Editing a minibinder against a cupin domain-containing protein from Enterobacteriaceae

Target sequence: APGARTVFDAQQTMLVEPVFPWDEQLRFDMFAVTLAPGAQSDSTPHERGVTEHVVVIEGELELQTDGVWRRLGPGEGLKFAGDRPHAYRNATSLPVRFHSLIHYPSP

Starting binder sequence: MEEVRERLERLLDDLGLSRSVHHEFRVEEDEDGNLVFRARNRKTGKEAYLVIYLDDDGQLVVRDQNGEEYPMSSIEELMDFVRIFIFEFVQ

The predicted pose of the binder on its target:
């Protein structure tokens, strides 16, 4: 079941589940992501104008934007440009859960 | 392999990604009957894919575009892998 699955296997250091599916009218999608201790996920460049919002639900997330790592705890969030390099990591000994909303510009 | 195709197509429908004007996700079949889960960013042309197949021992395996192979213990583990692939592609 979504949200109850925090067990990681040897090959996967992340769990991803949808919070909201792609919304054509509002042009976003939203995922719940859980990162294992020590895990890191790096972005690749997206189309110009993509904006991302992250809110931490549980644990502590480190988020790199513009070459700078920022630490976020439960209830804290960050809005950033998704069309530039960014990265998520868990530098703690416990899982971290966050929601990621990805918003796309009008054509 | 038929169940896997159905699960992948249902996943795309559930995520609304079959309707996306920004990304194209498709489940294809190659000449050998392997499934290819393909992603494309419609604006940038960025592409990625996974090949999903049964090996000679009947083991479910995912091979990424770099050639790295990941044996899957279940269809549920495969679906977890695909959800990560999707998130990594769109984030």
């Amino acid at each position: 079941a979504p949200g109850a699955r925090t067990v990681f296997d040897a090959q996967q250091t992340m769990l991803v589940e949808p919070v909201f599916p792609w919304d054509e009218q509002l042009r976003f999608d939203m995922f719940a992501v859980t990162l294992a201790p020590g895990a890191q996920s790096d972005s690749t460049p997206h189309e110009r104008g993509v904006t991302e919002h992250v809110v931490v639900i549980e644990g502590e997330l480190e988020l790199q934007t513009d070459g700078v790592w920022r630490r976020l705890g439960p209830g804290e969030g960050l809005k950033f440009a998704g069309d530039r390099p960014h990265a998520y990591r868990n530098a703690t000994s416990l899982p971290v859960r966050f929601h990621s909303l990805i918003h796309y510009p009008s054509p | 392999m038929e169940e896997v195709r159905e699960r992948l197509e249902r996943l795309l429908d559930d995520l609304g990604l079959s309707r996306s004007v920004h990304h194209e996700f498709r489940v294809e079949e190659d000449e050998d009957g392997n499934l290819v889960f393909r992603a494309r960013n419609r604006k940038t042309g960025k592409e990625a894919y996974l090949v999903i197949y049964l090996d000679d021992d009947g083991q479910l395996v995912v091979r990424d575009q770099n050639g790295e192979e990941y044996p899957m213990s279940s269809i549920e583990e495969l679906m977890d892998f695909v959800r990560i692939f999707i998130f990594e592609f769109v984030q």

All structures and binding outcomes here are computed predictions, not measurements.

Round 1. Q: Is Q to L at position 91 predicted to gain affinity? A: No, predicted affinity falls sharply. The binder's last residue, Q91, hydrogen-bonds to target S41, H86 and the backbone of D42, and rests against target Y88. Leucine's side chain cannot form such bonds, and the variant finds no reliable binding position. This site probably needs some polarity, so the starting design remains the running best.

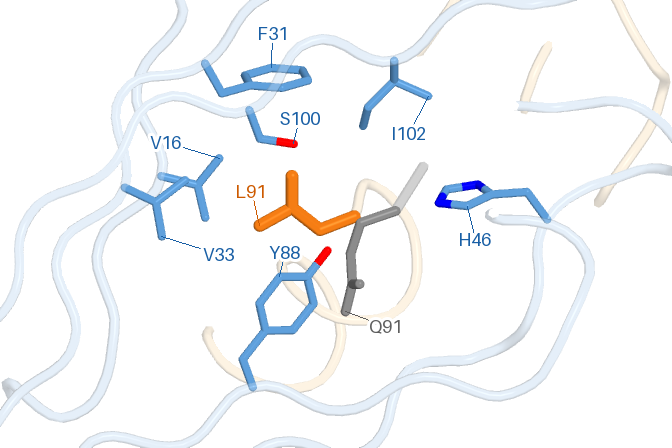
Q to L at position 91, with the old side chain in gray, the new one in orange and target residues, including H46, Y88 and S100, in blue. Here and below, any dashes link polar atoms that lie close in one sampled model; a bond that most other predictions lack is treated as absent in the text.

Round 2. Q: How does F to H at position 87 compare with the running best in predicted affinity? A: It falls far short. Binder F87, on the second helix, lies against target M14, V16, F31, V33, Y88 and S100, a largely hydrophobic patch. With the smaller, more polar histidine, the complex cannot be modelled with confidence. The patch seems to need a substantial nonpolar side chain, and F87 stays.

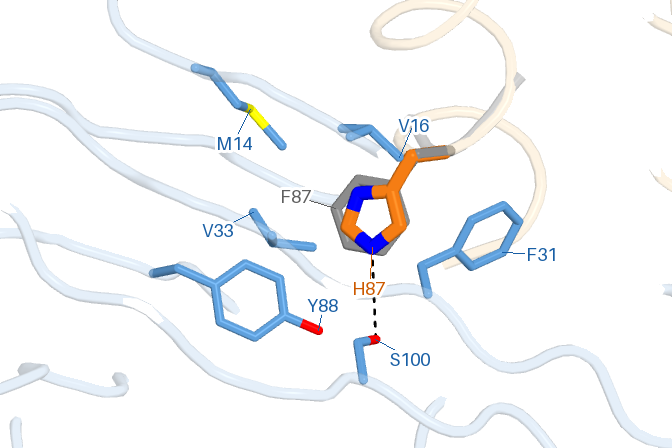
F to H at position 87, with target M14, V16, F31 and V33.

Round 3. Q: Is it true, as my colleague thinks, that Q to H at position 91 weakens predicted binding? A: No, the variant is predicted to bind far more strongly. Binder H91 gives up glutamine's bonds to target S41 and D42. It instead hydrogen-bonds to target D29 and S100 and nestles against F31, L101 and I102, while its backbone bonds to target H46, H86 and Y88. Elsewhere, binder L15 reaches target F31, and binder L17 meets target W22. Histidine offers a flat ring with polar nitrogens, which plausibly suits a pocket that is part polar and part greasy. This variant becomes the running best.

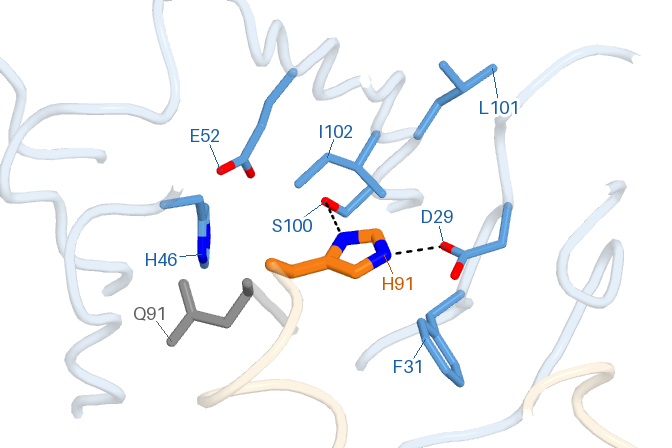
Q to H at position 91, with target D29, F31, S100 and I102.

Round 4. Q: Does H to Y at position 91 raise predicted affinity? A: No, it lowers it greatly. The binder adopts a different pose, in which its Y91 hydrogen-bonds to target H46 and E52 and touches Y88 and I102. Histidine's links to target D29, F31 and S100 are gone. Tyrosine is also a ring with a polar group, but it may be too long to sit the same way. H91 is kept.

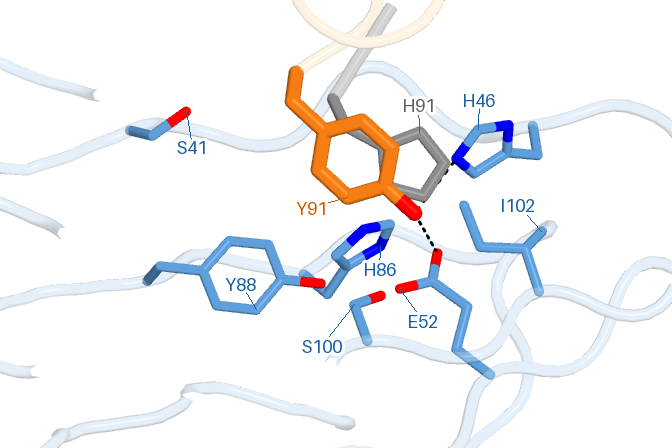
H to Y at position 91, with the old binder laid onto the new pose beside target H46, E52 and Y88.

Round 5. Q: I would like to know how H to N at position 91 compares with the running best. A: Its predicted affinity is far lower. Binder N91 hydrogen-bonds to target E52, H86, Y88 and S100, but misses D29 and loses the packing against F31, L101 and I102. Binder L15 and L17 also lose their new contacts with target F31 and W22. Hydrogen bonds alone apparently cannot replace the fit of the ring, and the edit is dropped.

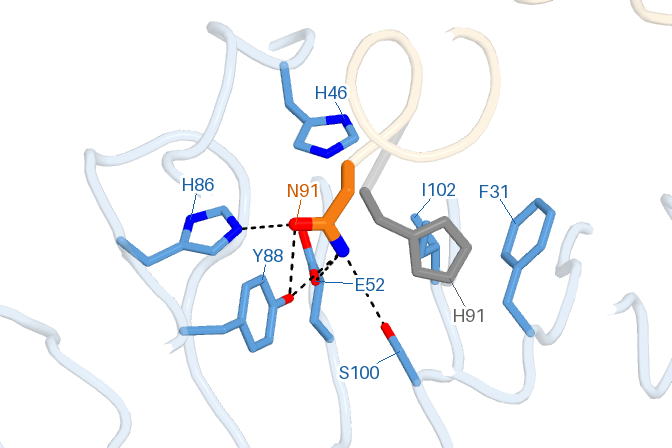
H to N at position 91, with target E52, H86, Y88 and S100.

Round 6. Q: My colleague expects V to L at position 90 to bind more poorly than the running best. Do the predictions agree? A: No, modelled binding is stronger. At the end of the binder's second helix, V90 makes a backbone hydrogen bond to target Y104. L90 keeps it and adds another to target H46. Binder H22 gains a bond to target R27 but leaves W22 and P107, and binder H23 loses its bond to target Y104. Since the new contact at position 90 is through the backbone, leucine may help by seating the helix end better. This variant is the new running best.

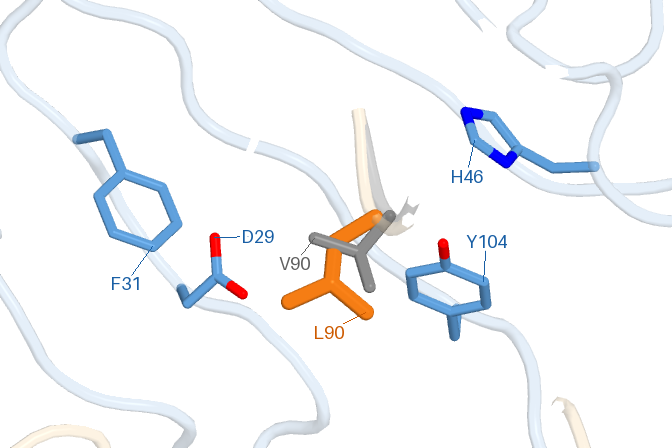
V to L at position 90, with target F31, H46 and Y104.

Round 7. Q: Is H to V at position 91 a gain-of-affinity edit in the model? A: No, predicted affinity drops steeply. Binder V91 retains the backbone bonds to target H46, H86 and Y88, but its short side chain touches only V16 and Y88 and cannot bond to D29 or S100. The pose shifts, pulling binder L15 away from target P18, W22 and F31. The backbone bonds seem insufficient without a fitting side chain, so H91 stays.

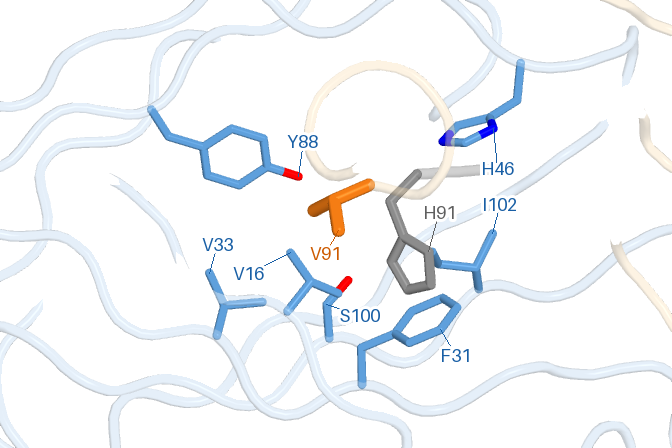
H to V at position 91, with target V16, H46 and Y88.

Round 8. Q: How does I to V at position 84 measure up to the running best? A: Its predicted affinity matches closely. Binder I84, on the second helix, touches target Q12, M14 and V16. The shorter valine keeps M14 and V16 but loses Q12, as does binder F81. The hydrophobic contacts probably matter more than the reach to target Q12. With no gain, I84 is retained.

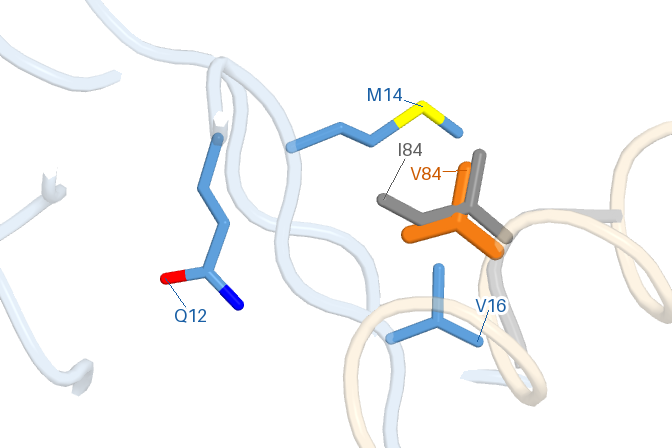
I to V at position 84, with target Q12, M14 and V16.

Round 9. Q: Is my colleague right that E to Q at position 88 weakens predicted binding? A: No, modelled binding is comparable. Binder E88, on the second helix, hydrogen-bonds to target S41, and glutamine does the same. A serine hydroxyl can pair with either side chain, so the negative charge appears unnecessary. The running best is unchanged.

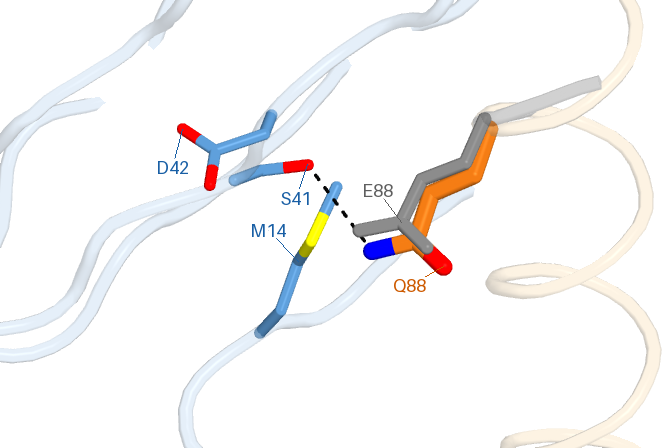
E to Q at position 88, with target M14, S41 and D42.

Round 10. Q: Does M to E at position 72 improve predicted affinity? A: No, it is essentially unchanged. Binder M72, in a loop, only grazes target Q11 and Q12, and glutamate makes no lasting contact. Binder E77 loses its hydrogen bond to target Q11, while binder D80 no longer sits near the like charge of target D9. This edge of the interface seems forgiving, and the edit is not carried forward.

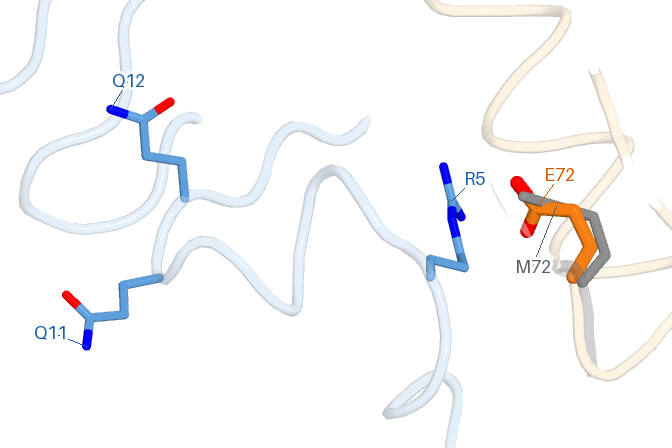
M to E at position 72, with target R5, Q11 and Q12.

Round 11. Q: Could you tell me how K to R at position 43 compares with the running best? A: The two are close in predicted affinity. Binder K43, in a loop, leans on target E47. Arginine adds a salt bridge to E47, touches target P107 and bonds to the backbone of P105, but it also approaches the positively charged target R27. That repulsion may cancel the gains. K43 stays.

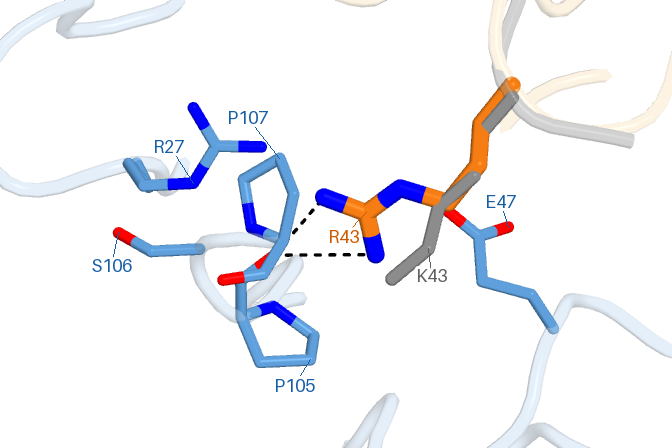
K to R at position 43, with target R27, E47, P105 and P107.

Round 12. Q: Is it true, as my colleague suspects, that L to K at position 15 gives poorer predicted binding? A: Yes, it is predicted to be far poorer. Binder L15, on the first helix, sits against target P18 and F31 and forms a backbone-to-backbone hydrogen bond with target W22. With lysine the binder settles in another pose, where K15 forms a salt bridge with target D29 and touches W22 and Y104. A charged side chain probably suits the nonpolar P18 and F31 surface badly, and the salt bridge does not compensate. L15 is kept.

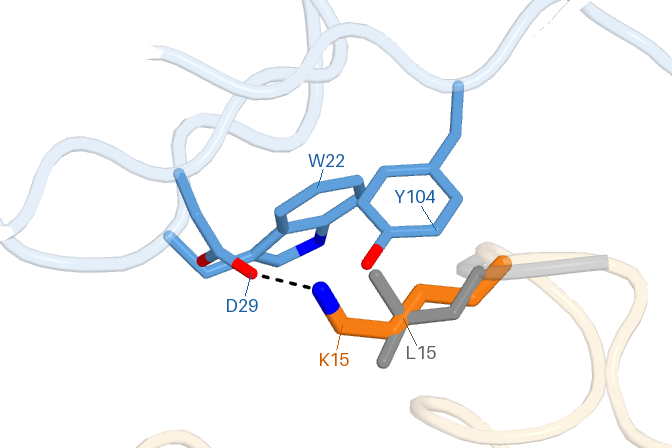
L to K at position 15, with the old binder laid onto the new pose beside target W22, D29 and Y104.

Round 13. Q: Is E to D at position 88 predicted to gain affinity? A: No, predicted affinity holds level. Although aspartate is shorter, binder D88 still hydrogen-bonds to target S41. Length appears no more critical here than charge, and E88 remains.

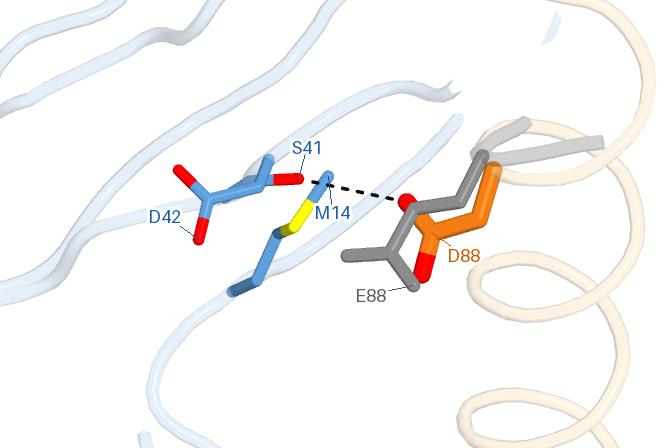
E to D at position 88, with target S41 and D42.

Round 14. Q: Where does L to F at position 90 stand against the running best? A: Its predicted affinity falls far short. Binder L90 makes backbone bonds to target H46 and Y104. Phenylalanine loses both as the binder takes a different pose, with F90 lying along target T44, P45 and H46 and bonding to the T44 backbone. The step from valine to leucine helps in the model, but a rigid ring may be more than this spot can hold. L90 stays.

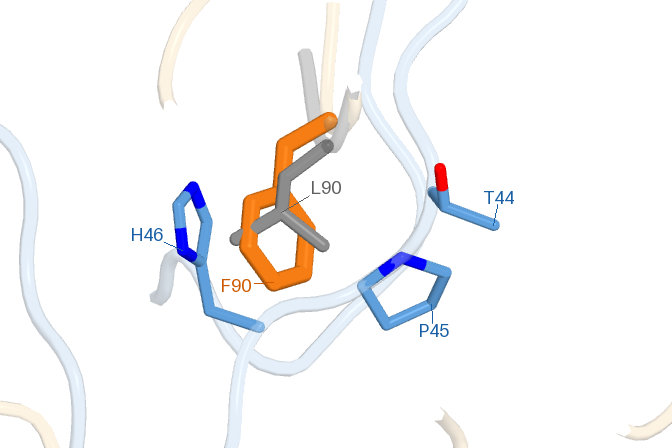
L to F at position 90, with the old binder laid onto the new pose beside target T44, P45 and H46.

Round 15. Q: My colleague thinks H to R at position 91 binds more poorly in the model. What is your opinion? A: Your colleague is right that predicted binding is weaker. Binder R91 bonds to target S41, D42 and H86, much as the original glutamine does, and touches Y88 and I102. It lacks histidine's contacts with target D29, F31 and S100. The loss is milder than with tyrosine, asparagine or valine, perhaps because a long, flexible chain can reach other partners while still touching target I102. H91 is retained.

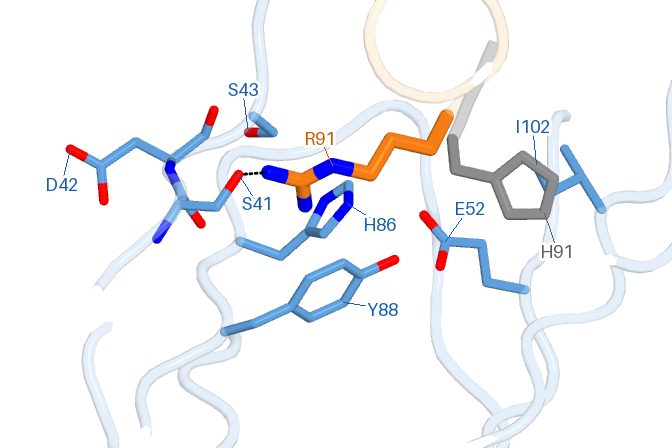
H to R at position 91, with target S41, D42, H86 and I102.

Round 16. Q: Does E to W at position 77 increase predicted affinity? A: No, it stays about the same. Binder E77, on the second helix, hydrogen-bonds to target Q11 but lies near the like charge of target D9. Tryptophan removes both the bond and the repulsion, rests on D9 and Q11, and keeps the backbone bond to target Q12. These changes may offset one another, or simply matter little. The edit is not kept.

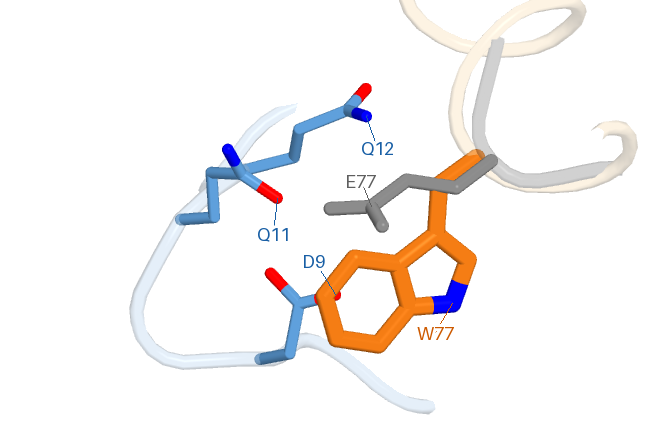
E to W at position 77, with target D9, Q11 and Q12.

Round 17. Q: When you have a moment, how does T to H at position 44 compare with the running best? A: It falls short in predicted affinity. This binder loop residue touches target E47 as either threonine or histidine. Elsewhere, binder F89 gains a backbone bond to target H46, and binder I84 loses target Q12. These contacts do not explain the decline. T44 stays.

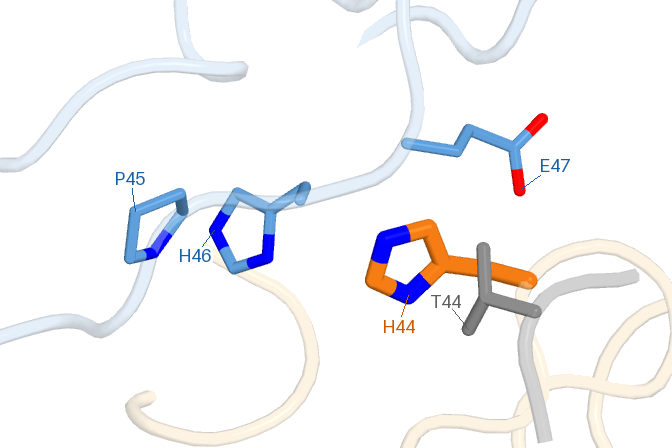
T to H at position 44, with target P45, H46 and E47.

Round 18. Q: Does L to F at position 15 weaken predicted binding, as my colleague believes? A: Yes, modelled binding is weaker. Binder F15 keeps leucine's contacts with target P18, F31 and W22, and binder I86 and L90 now touch target F31. However, binder E77 and F81 lose their hold on target Q12, and binder R83 loses its bond to the backbone of target V16. A nonpolar side chain costs less than lysine does, but the larger ring may nudge the second helix out of place. L15 remains.

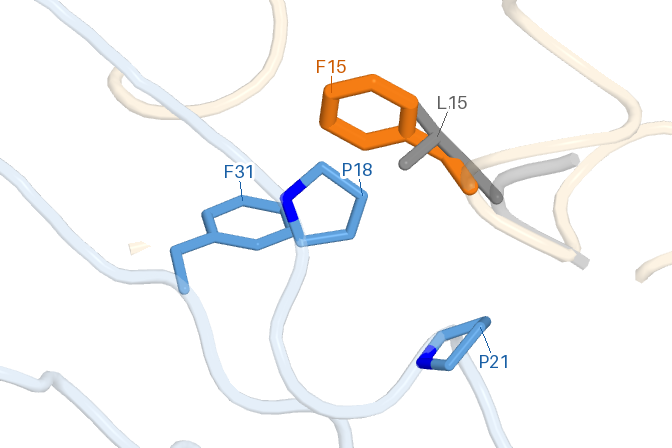
L to F at position 15, with target P18, P21 and F31.

Round 19. Q: Is E to S at position 88 a gain-of-affinity edit in the model? A: No, predicted affinity is about the same. Binder S88 only brushes target S41, without glutamate's hydrogen bond. Together with the glutamine and aspartate results, this suggests that the bond contributes little. The running best is unchanged.

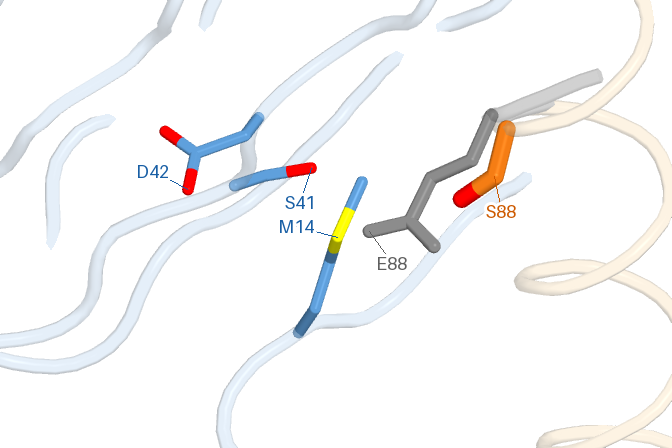
E to S at position 88, with target M14, S41 and D42.

The best design overall carries Q to H at position 91 and V to L at position 90. It is predicted to bind far better than the starting design, and its interface is modelled with confidence.

Final binder sequence: MEEVRERLERLLDDLGLSRSVHHEFRVEEDEDGNLVFRARNRKTGKEAYLVIYLDDDGQLVVRDQNGEEYPMSSIEELMDFVRIFIFEFLH

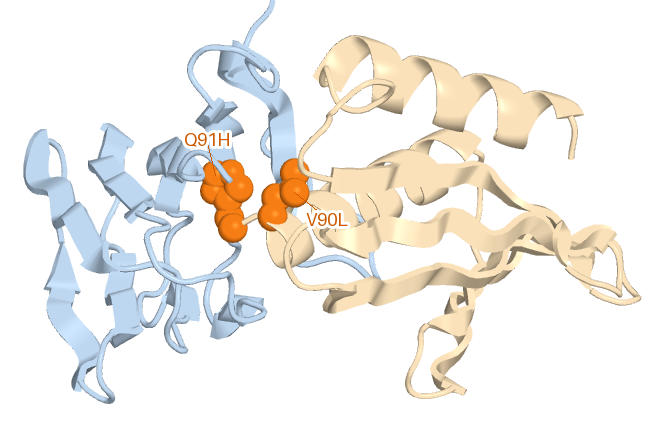
The whole final complex, with the target in pale blue, the binder in pale orange and the side chains that differ from the start as orange spheres.

For this target, the predictions favor an interface carried by binder positions 91, 87, 90 and 15. Position 91 does best with histidine, the only residue tried that both bonds to target D29 and S100 and fits against F31, L101 and I102. Position 87 favors phenylalanine on the hydrophobic patch around target M14, V16, F31 and V33. Leucine is preferred at position 90, where the backbone meets target H46 and Y104, and at position 15, against target P18 and F31.

Binder positions 43, 72, 77, 84 and 88 tolerate the edits tried, without a predicted gain. The predictions argue against replacing binder H91, putting histidine at position 87 or 44, placing lysine at position 15, or enlarging either key leucine to phenylalanine. They give no advantage to a new salt bridge or hydrogen bond that comes at the cost of the fit around target F31.